# Designing a minibinder against an SRPBCC family protein

A binding site built mostly from beta strands poses a chemical problem. Its side chains form a broad surface where aromatic and aliphatic groups sit among polar and charged ones. A binder has to cover the greasy patches without stranding a charge or a hydrogen-bonding group away from water. Here the target is an SRPBCC family protein from Nitrososphaerota, and the binder is a 68-residue minibinder.

Target sequence: MSKTVLSHNKNGSFSGMVSQSITINVSVSTLWKEVGNFGGLSDWVLDVKKTEFLSKIKNDVGAARKIMFSDGSTVIEYAVGWKEKEYLSYIATSGLPLDGYHATLSITPKGKSCNLGWSSFLISQDSDKKKFEEFLTFMESFYSKSLETLKENLEKAT

Starting binder: MDELLEIARELLGDDVVLTLTVDGWEIYRDASDPDVQAVLYYKPGSPFALVRYRRDGSWRGYAVERLR

All structures and outcomes here are computed, with binding inferred from models of the complex rather than measured.

Each mutant is made from, and compared with, the best design so far, called the reference. Replacements are always in the binder, and residues belong to the binder unless labelled as the target's.

## The charged rim and the strands beside it

Does predicted binding survive D35Y + R52K intact?

Result: No, it weakens greatly. In the reference, loop residue D35 forms a salt bridge with target K83. R52, on strand 4, hydrogen-bonds to target H102, including its backbone, and lies against target F121. Tyrosine gives up the negative charge, and lysine lacks arginine's flat group with several hydrogen-bond donors. Either loss could matter, but the mutant has no reliable modelled placement to show which.

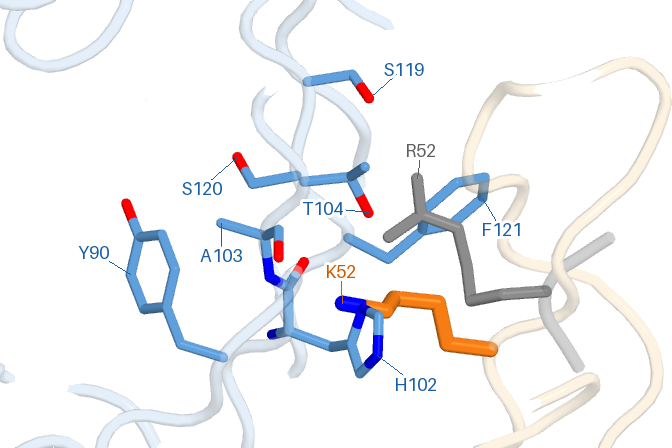
R52K on the reference pose near target H102, T104 and F121, with the old side chain gray, the new one orange and target residues blue. The close-ups each come from a single predicted structure, whose polar contacts are dashed; a bond that most other predictions lack is treated as absent in the text.

How does L20A + K43Q alter the way the binder is predicted to recognise the target?

Result: Recognition worsens sharply. L20, on strand 1, rests against target G62, while loop residue K43 has no consistent partner. Glycine leaves room for a neighbour's side chain, and alanine may be too short to fill it. That is only an inference, since the complex cannot be modelled with confidence and K43Q also removes a charge.

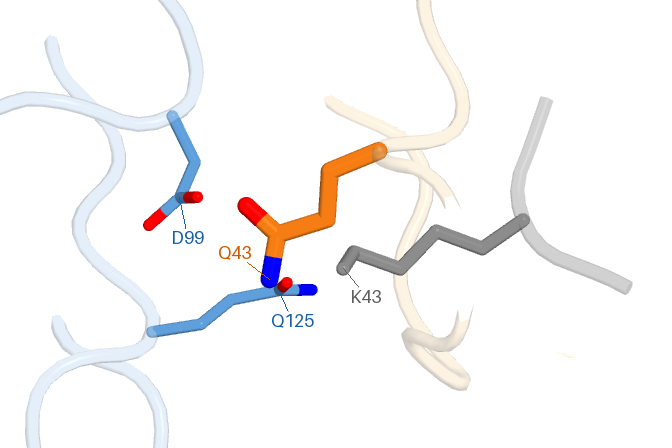
K43Q overlaid on the reference pose, with target D99 and Q125.

Where does D35S + E65Q land relative to the reference in predicted binding?

Result: Below it. Serine cannot reproduce the salt bridge from D35 to target K83. E65, on strand 5, lies along target K10 and hydrogen-bonds to its backbone. Glutamine could still make such a bond, but lacks the charge. Removing two acids from beside target lysines plausibly costs attraction, although the mutant's position is too uncertain to check.

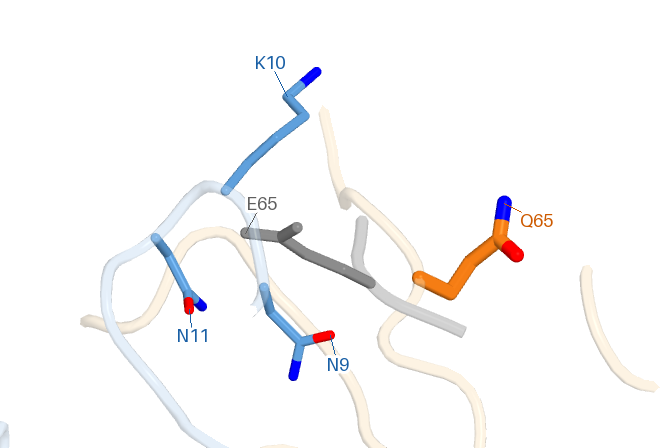
E65Q overlaid on the reference pose, with target N9, K10 and N11.

Is predicted binding lost with P34G + R54K?

Result: Yes, it declines steeply. Loop residue P34 only grazes target Y87. R54, on strand 4, lies against that ring and pairs with target E86, while sitting near the like charge of target K83. Lysine keeps the charge but changes the shape, and glycine may loosen the loop carrying D35. No dependable binding arrangement emerges, so both explanations stay open.

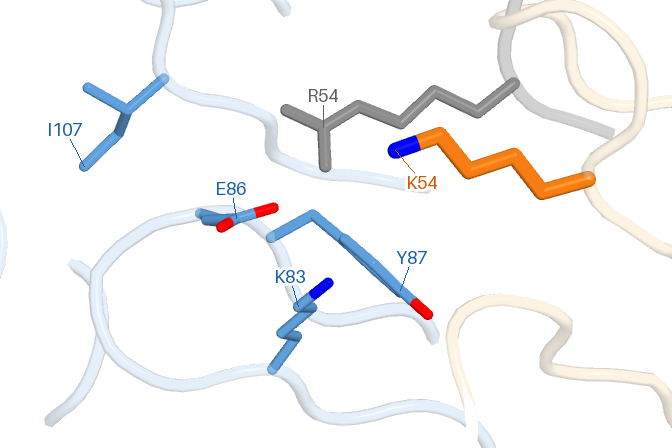
R54K with target K83, E86, Y87 and I107.

True or false: I27M + W59M is expected to outperform the reference in binding the target.

Result: False, it is expected to underperform. On strand 2, M27 touches target V80 just as isoleucine does. On strand 5, W59 covers target Y87 and T104, whereas M59 merely brushes T104, suggesting that a flexible chain substitutes poorly for the broad ring.

The binder also moves. D23 gains a hydrogen bond to target T93, and Y41 meets target V80 and H102. However, V39 leaves target H102, and the salt bridges from D35 and R54 both break.

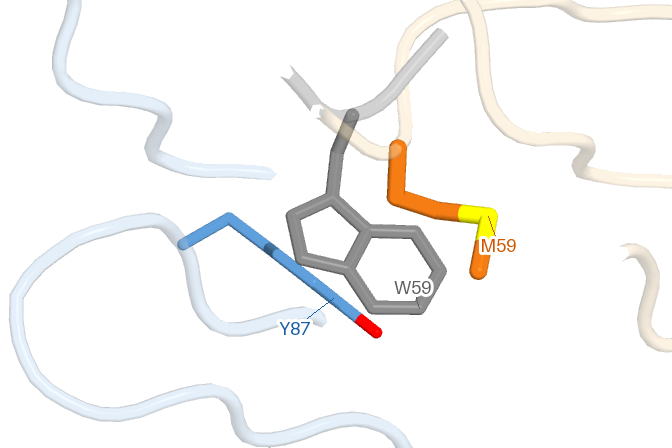
W59M near target Y87, with the reference binder overlaid on the mutant's pose.

Is R54W + E65M a predicted improvement over the reference?

Result: No, it is a large step backward. Tryptophan might in principle stack on target Y87, but cannot pair with target E86 as R54 does. Methionine cannot replace the hydrogen bond from E65 to the backbone of target K10. Both put hydrophobic groups in charged surroundings, a possible cause that the unresolved complex cannot confirm.

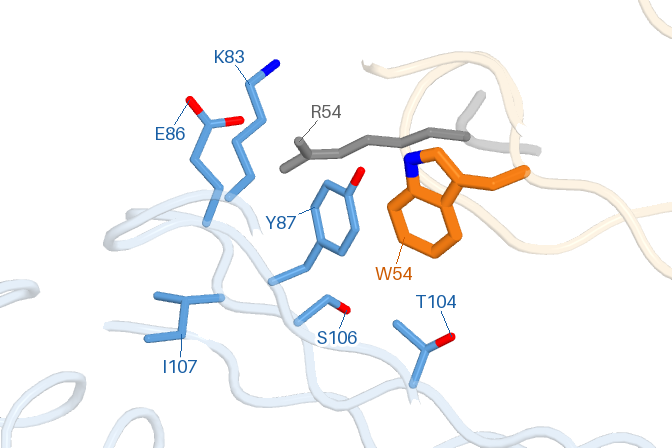
R54W overlaid on the reference pose, with target K83, E86, Y87 and T104.

## The amino terminus and the loop after strand 1

Does predicted binding survive D2S intact?

Result: Yes, and it improves. Neither aspartate nor serine at this loop position makes a lasting contact with the target. Elsewhere, R54 loses both its salt bridge to target E86 and its unfavorable closeness to target K83. The contacts do not clearly explain the gain, though they suggest that this salt bridge is dispensable. D2S is carried forward in the new reference.

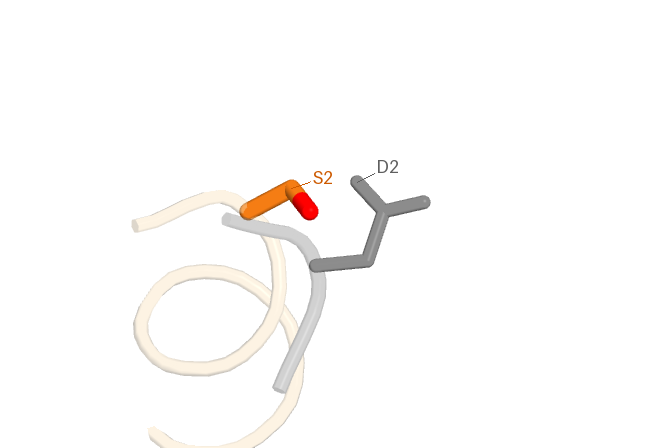
D2S, with no target residue near enough to be drawn.

How does D23E alter predicted recognition of the target?

Result: Recognition is essentially unchanged. Both acids lie against target T93 from the loop after strand 1. The extra methylene adds reach and keeps the charge, but finds no new partner. The reference retains D23.

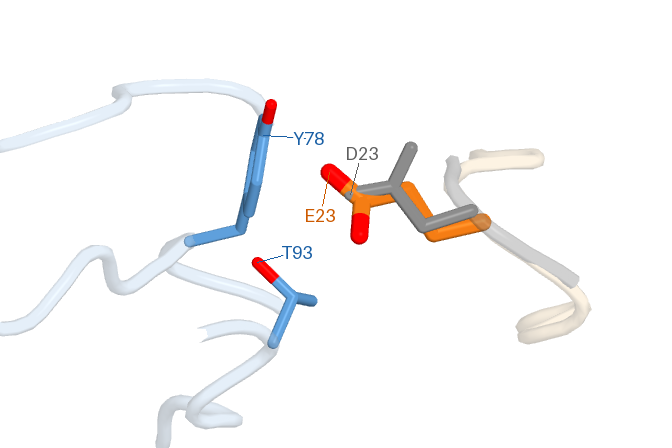
D23E with target Y78 and T93.

## The strands facing the target's sheet

Where does R54Q + W59R land relative to the reference in predicted binding?

Result: Below it. In the current reference, R54 rests on target Y87, while W59 lies against target H102 and T104 and hydrogen-bonds to T104. Neither new side chain keeps hold of the target. The binder settles differently, with Y62 hydrogen-bonding to target H102 and V64 meeting target F121, but this apparently fails to compensate. Both mutants lacking W59 fare worse, though each carries a second replacement.

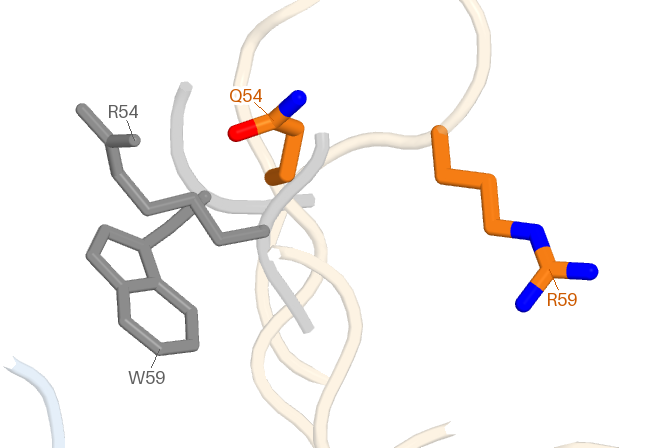
W59R + R54Q, with the reference binder overlaid on the mutant's pose and no target residue near enough to be drawn.

Is predicted binding lost with V22E + R54H?

Result: Yes, it declines severely. V22, on strand 1, makes a nonpolar contact with target Y78, where glutamate would bring a charge that is costly to bury. Histidine is shorter than R54 and may not reach target Y87 in the same way. These remain inferences, because the model finds no convincing fit for the mutant.

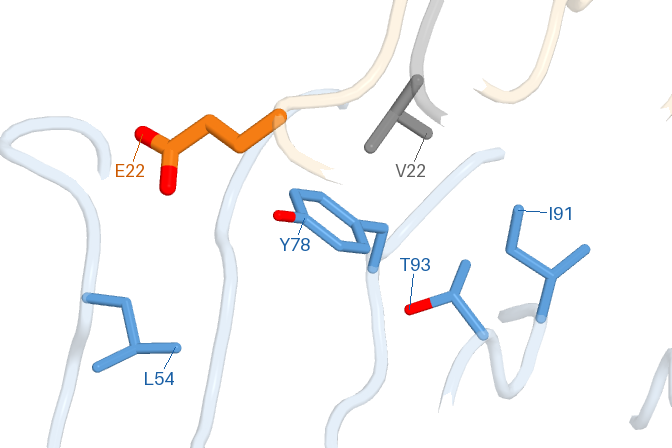
V22E overlaid on the reference pose, with target Y78, I91 and T93.

True or false: L50V + R54I is expected to outperform the reference.

Result: False, it is expected to underperform. L50, on strand 4, reaches target F121 and I123, and R54 reaches target Y87. The shorter, branched replacements lose these contacts. The binder repositions, and D23 gains a hydrogen bond to target T93. Valine and isoleucine generally suit strands, so the likelier problem is insufficient reach at one or both positions.

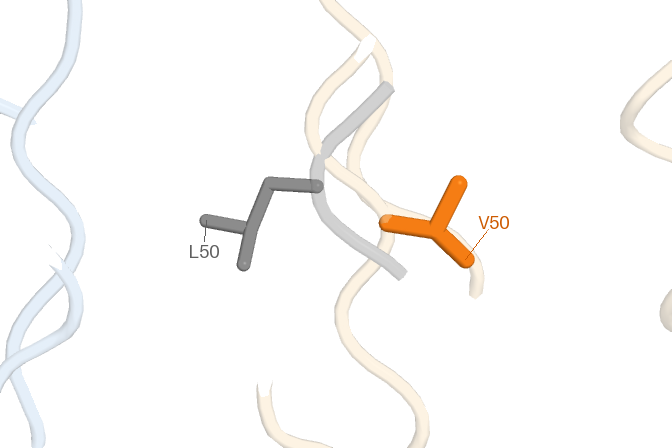
L50V, with the reference binder overlaid on the mutant's pose and no target residue near enough to be drawn.

Is V22S + S46G a predicted improvement over the reference?

Result: No, it is a long step backward. Serine offers target Y78 less nonpolar surface than V22 does. Loop residue S46 only skims target N11, but glycine could make that loop more mobile. The mutant's placement is uncertain. Both polar replacements of V22 accompany large setbacks, which suggests a hydrophobic preference without isolating it.

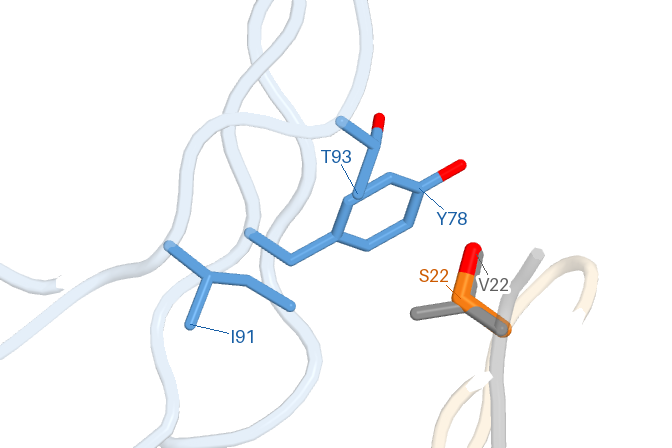
V22S overlaid on the reference pose, with target Y78, I91 and T93.

Does predicted binding survive I27S + A63V intact?

Result: Yes, and it improves. S27 stays against target V80 despite being smaller and more polar than isoleucine. On strand 5, A63 has no regular partner, whereas V63 reaches target N9. L50 also gains contact with target G100. A smaller side chain in one place and a larger one in another may seat the binder better, but neither can be credited alone. Both replacements enter the reference.

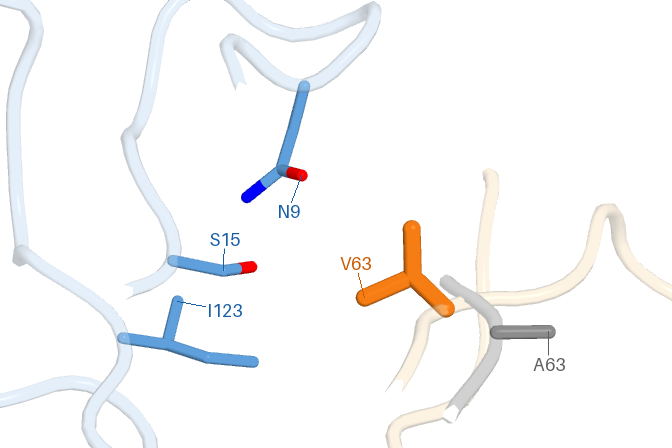
A63V with target N9, S15 and I123.

## Around target F121 and the neighbouring strands

How does D23E + L50F alter predicted recognition of the target?

Result: Recognition improves. L50 touches target G100, F121 and I123. F50 keeps these and extends to target Y101 and H102, as might be expected of a broad ring on a partly aromatic surface. E23 firms up what is now a faint contact between D23 and target T93, while L20 loses a contact with target Y78.

Because D23E alone is neutral in an earlier reference, L50F is the likelier source of the gain, though it is not tested alone. Both are carried forward.

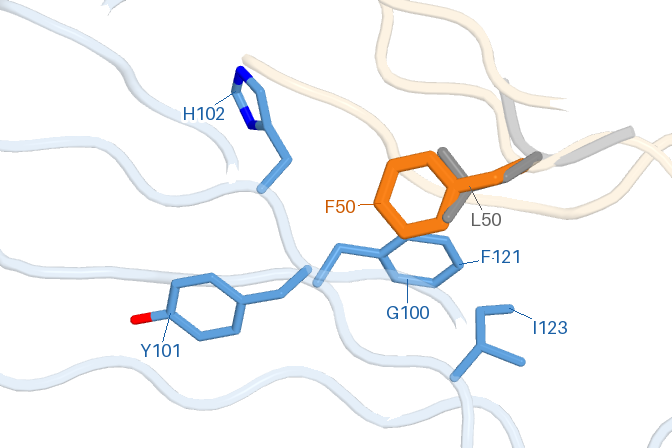
L50F with target G100, Y101, H102, F121 and I123.

Where does G61S land relative to the reference in predicted binding?

Result: Below it. G61, on strand 5, is only just in contact with target F121, and serine presses against the ring more fully. L20 regains target Y78, but F50 loses target Y101 and E23 loses target T93. Even this small side chain may act as a wedge, so an added contact need not mean a better fit.

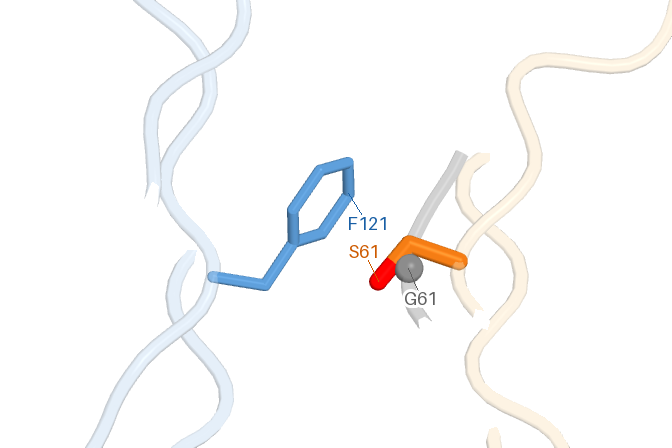
G61S beside target F121.

Is predicted binding lost with R52E + Y62F?

Result: Yes, it declines. E52 still hydrogen-bonds to target H102 and touches target F121, but no longer lies against the histidine as R52 does. The shorter side chain or reversed charge may be responsible. On strand 5, residue 62 only brushes target F121 as either tyrosine or phenylalanine, yet a cost from losing the hydroxyl cannot be excluded.

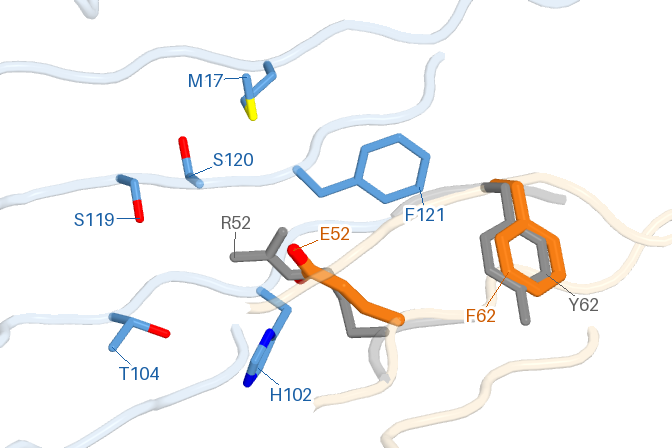
R52E + Y62F with target M17, H102, T104 and F121.

True or false: L20M + Y62F is expected to outperform the reference.

Result: False, it is expected to underperform. M20 keeps leucine's contact with target G62 and spreads to target Y78 and V80, while F62 again only grazes target F121. These contacts do not explain the decline. Methionine's flexibility could carry a cost, or Y62F, shared with the previous mutant, could be responsible.

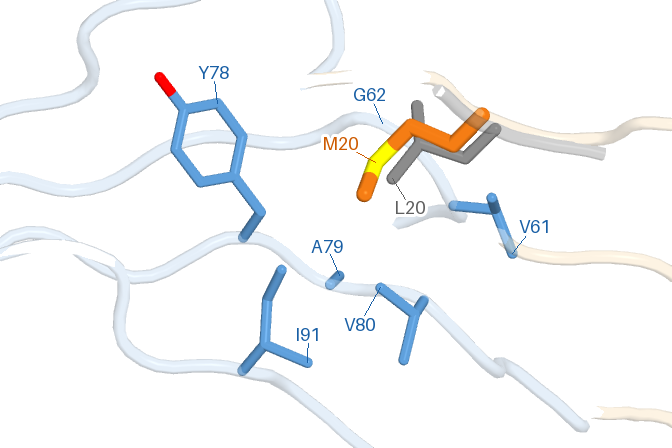
L20M with target G62, Y78, V80 and I91.

## What this target wants from a binder

The best design carries D2S + D23E + I27S + L50F + A63V and is predicted to bind far better than the starting binder, with a confidently modelled interface.

Final binder: MSELLEIARELLGDDVVLTLTVEGWESYRDASDPDVQAVLYYKPGSPFAFVRYRRDGSWRGYVVERLR

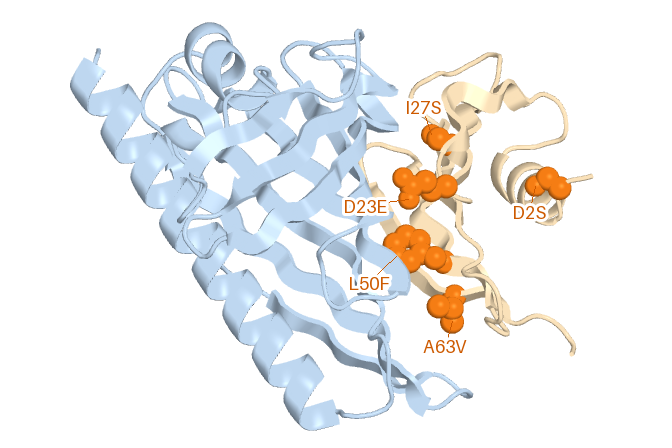
The whole final complex, with the target pale blue, the binder pale orange and side chains that differ from the start shown as orange spheres.

The predictions favor broad side chains over the middle of the target's sheet. F50 spans target G100 to H102 and reaches F121 and I123. Beside it, R52 hydrogen-bonds to target H102 and lies on F121, while W59 covers target S89, H102 and T104. Hydrophobic residues extend the footprint: L20 on target G62, V22 on target Y78, W25 on target I91 and G100, V39 on target V80 and H102, and F48 on target N9, N11 and I123. W25, V39 and F48 are never varied, so their roles rest on the models alone.

Around this centre, the favored design uses polar groups with matching partners. D35 pairs with target K83 and K43 with target D99. S27 hydrogen-bonds to the backbone of target V80 and Q37 to target Y87, against which R54 also lies. Position 23, by target T93, accepts either acid.

The predictions disfavor serine in place of G61. More tentatively, because the replacements come in pairs, they argue against polar residues at 22, a shorter side chain at 50, and giving up L20, D35, R52, R54, W59 or Y62. Overall, they favor filling the space over target H102 and F121 without crowding it, and judging each new contact against those it displaces.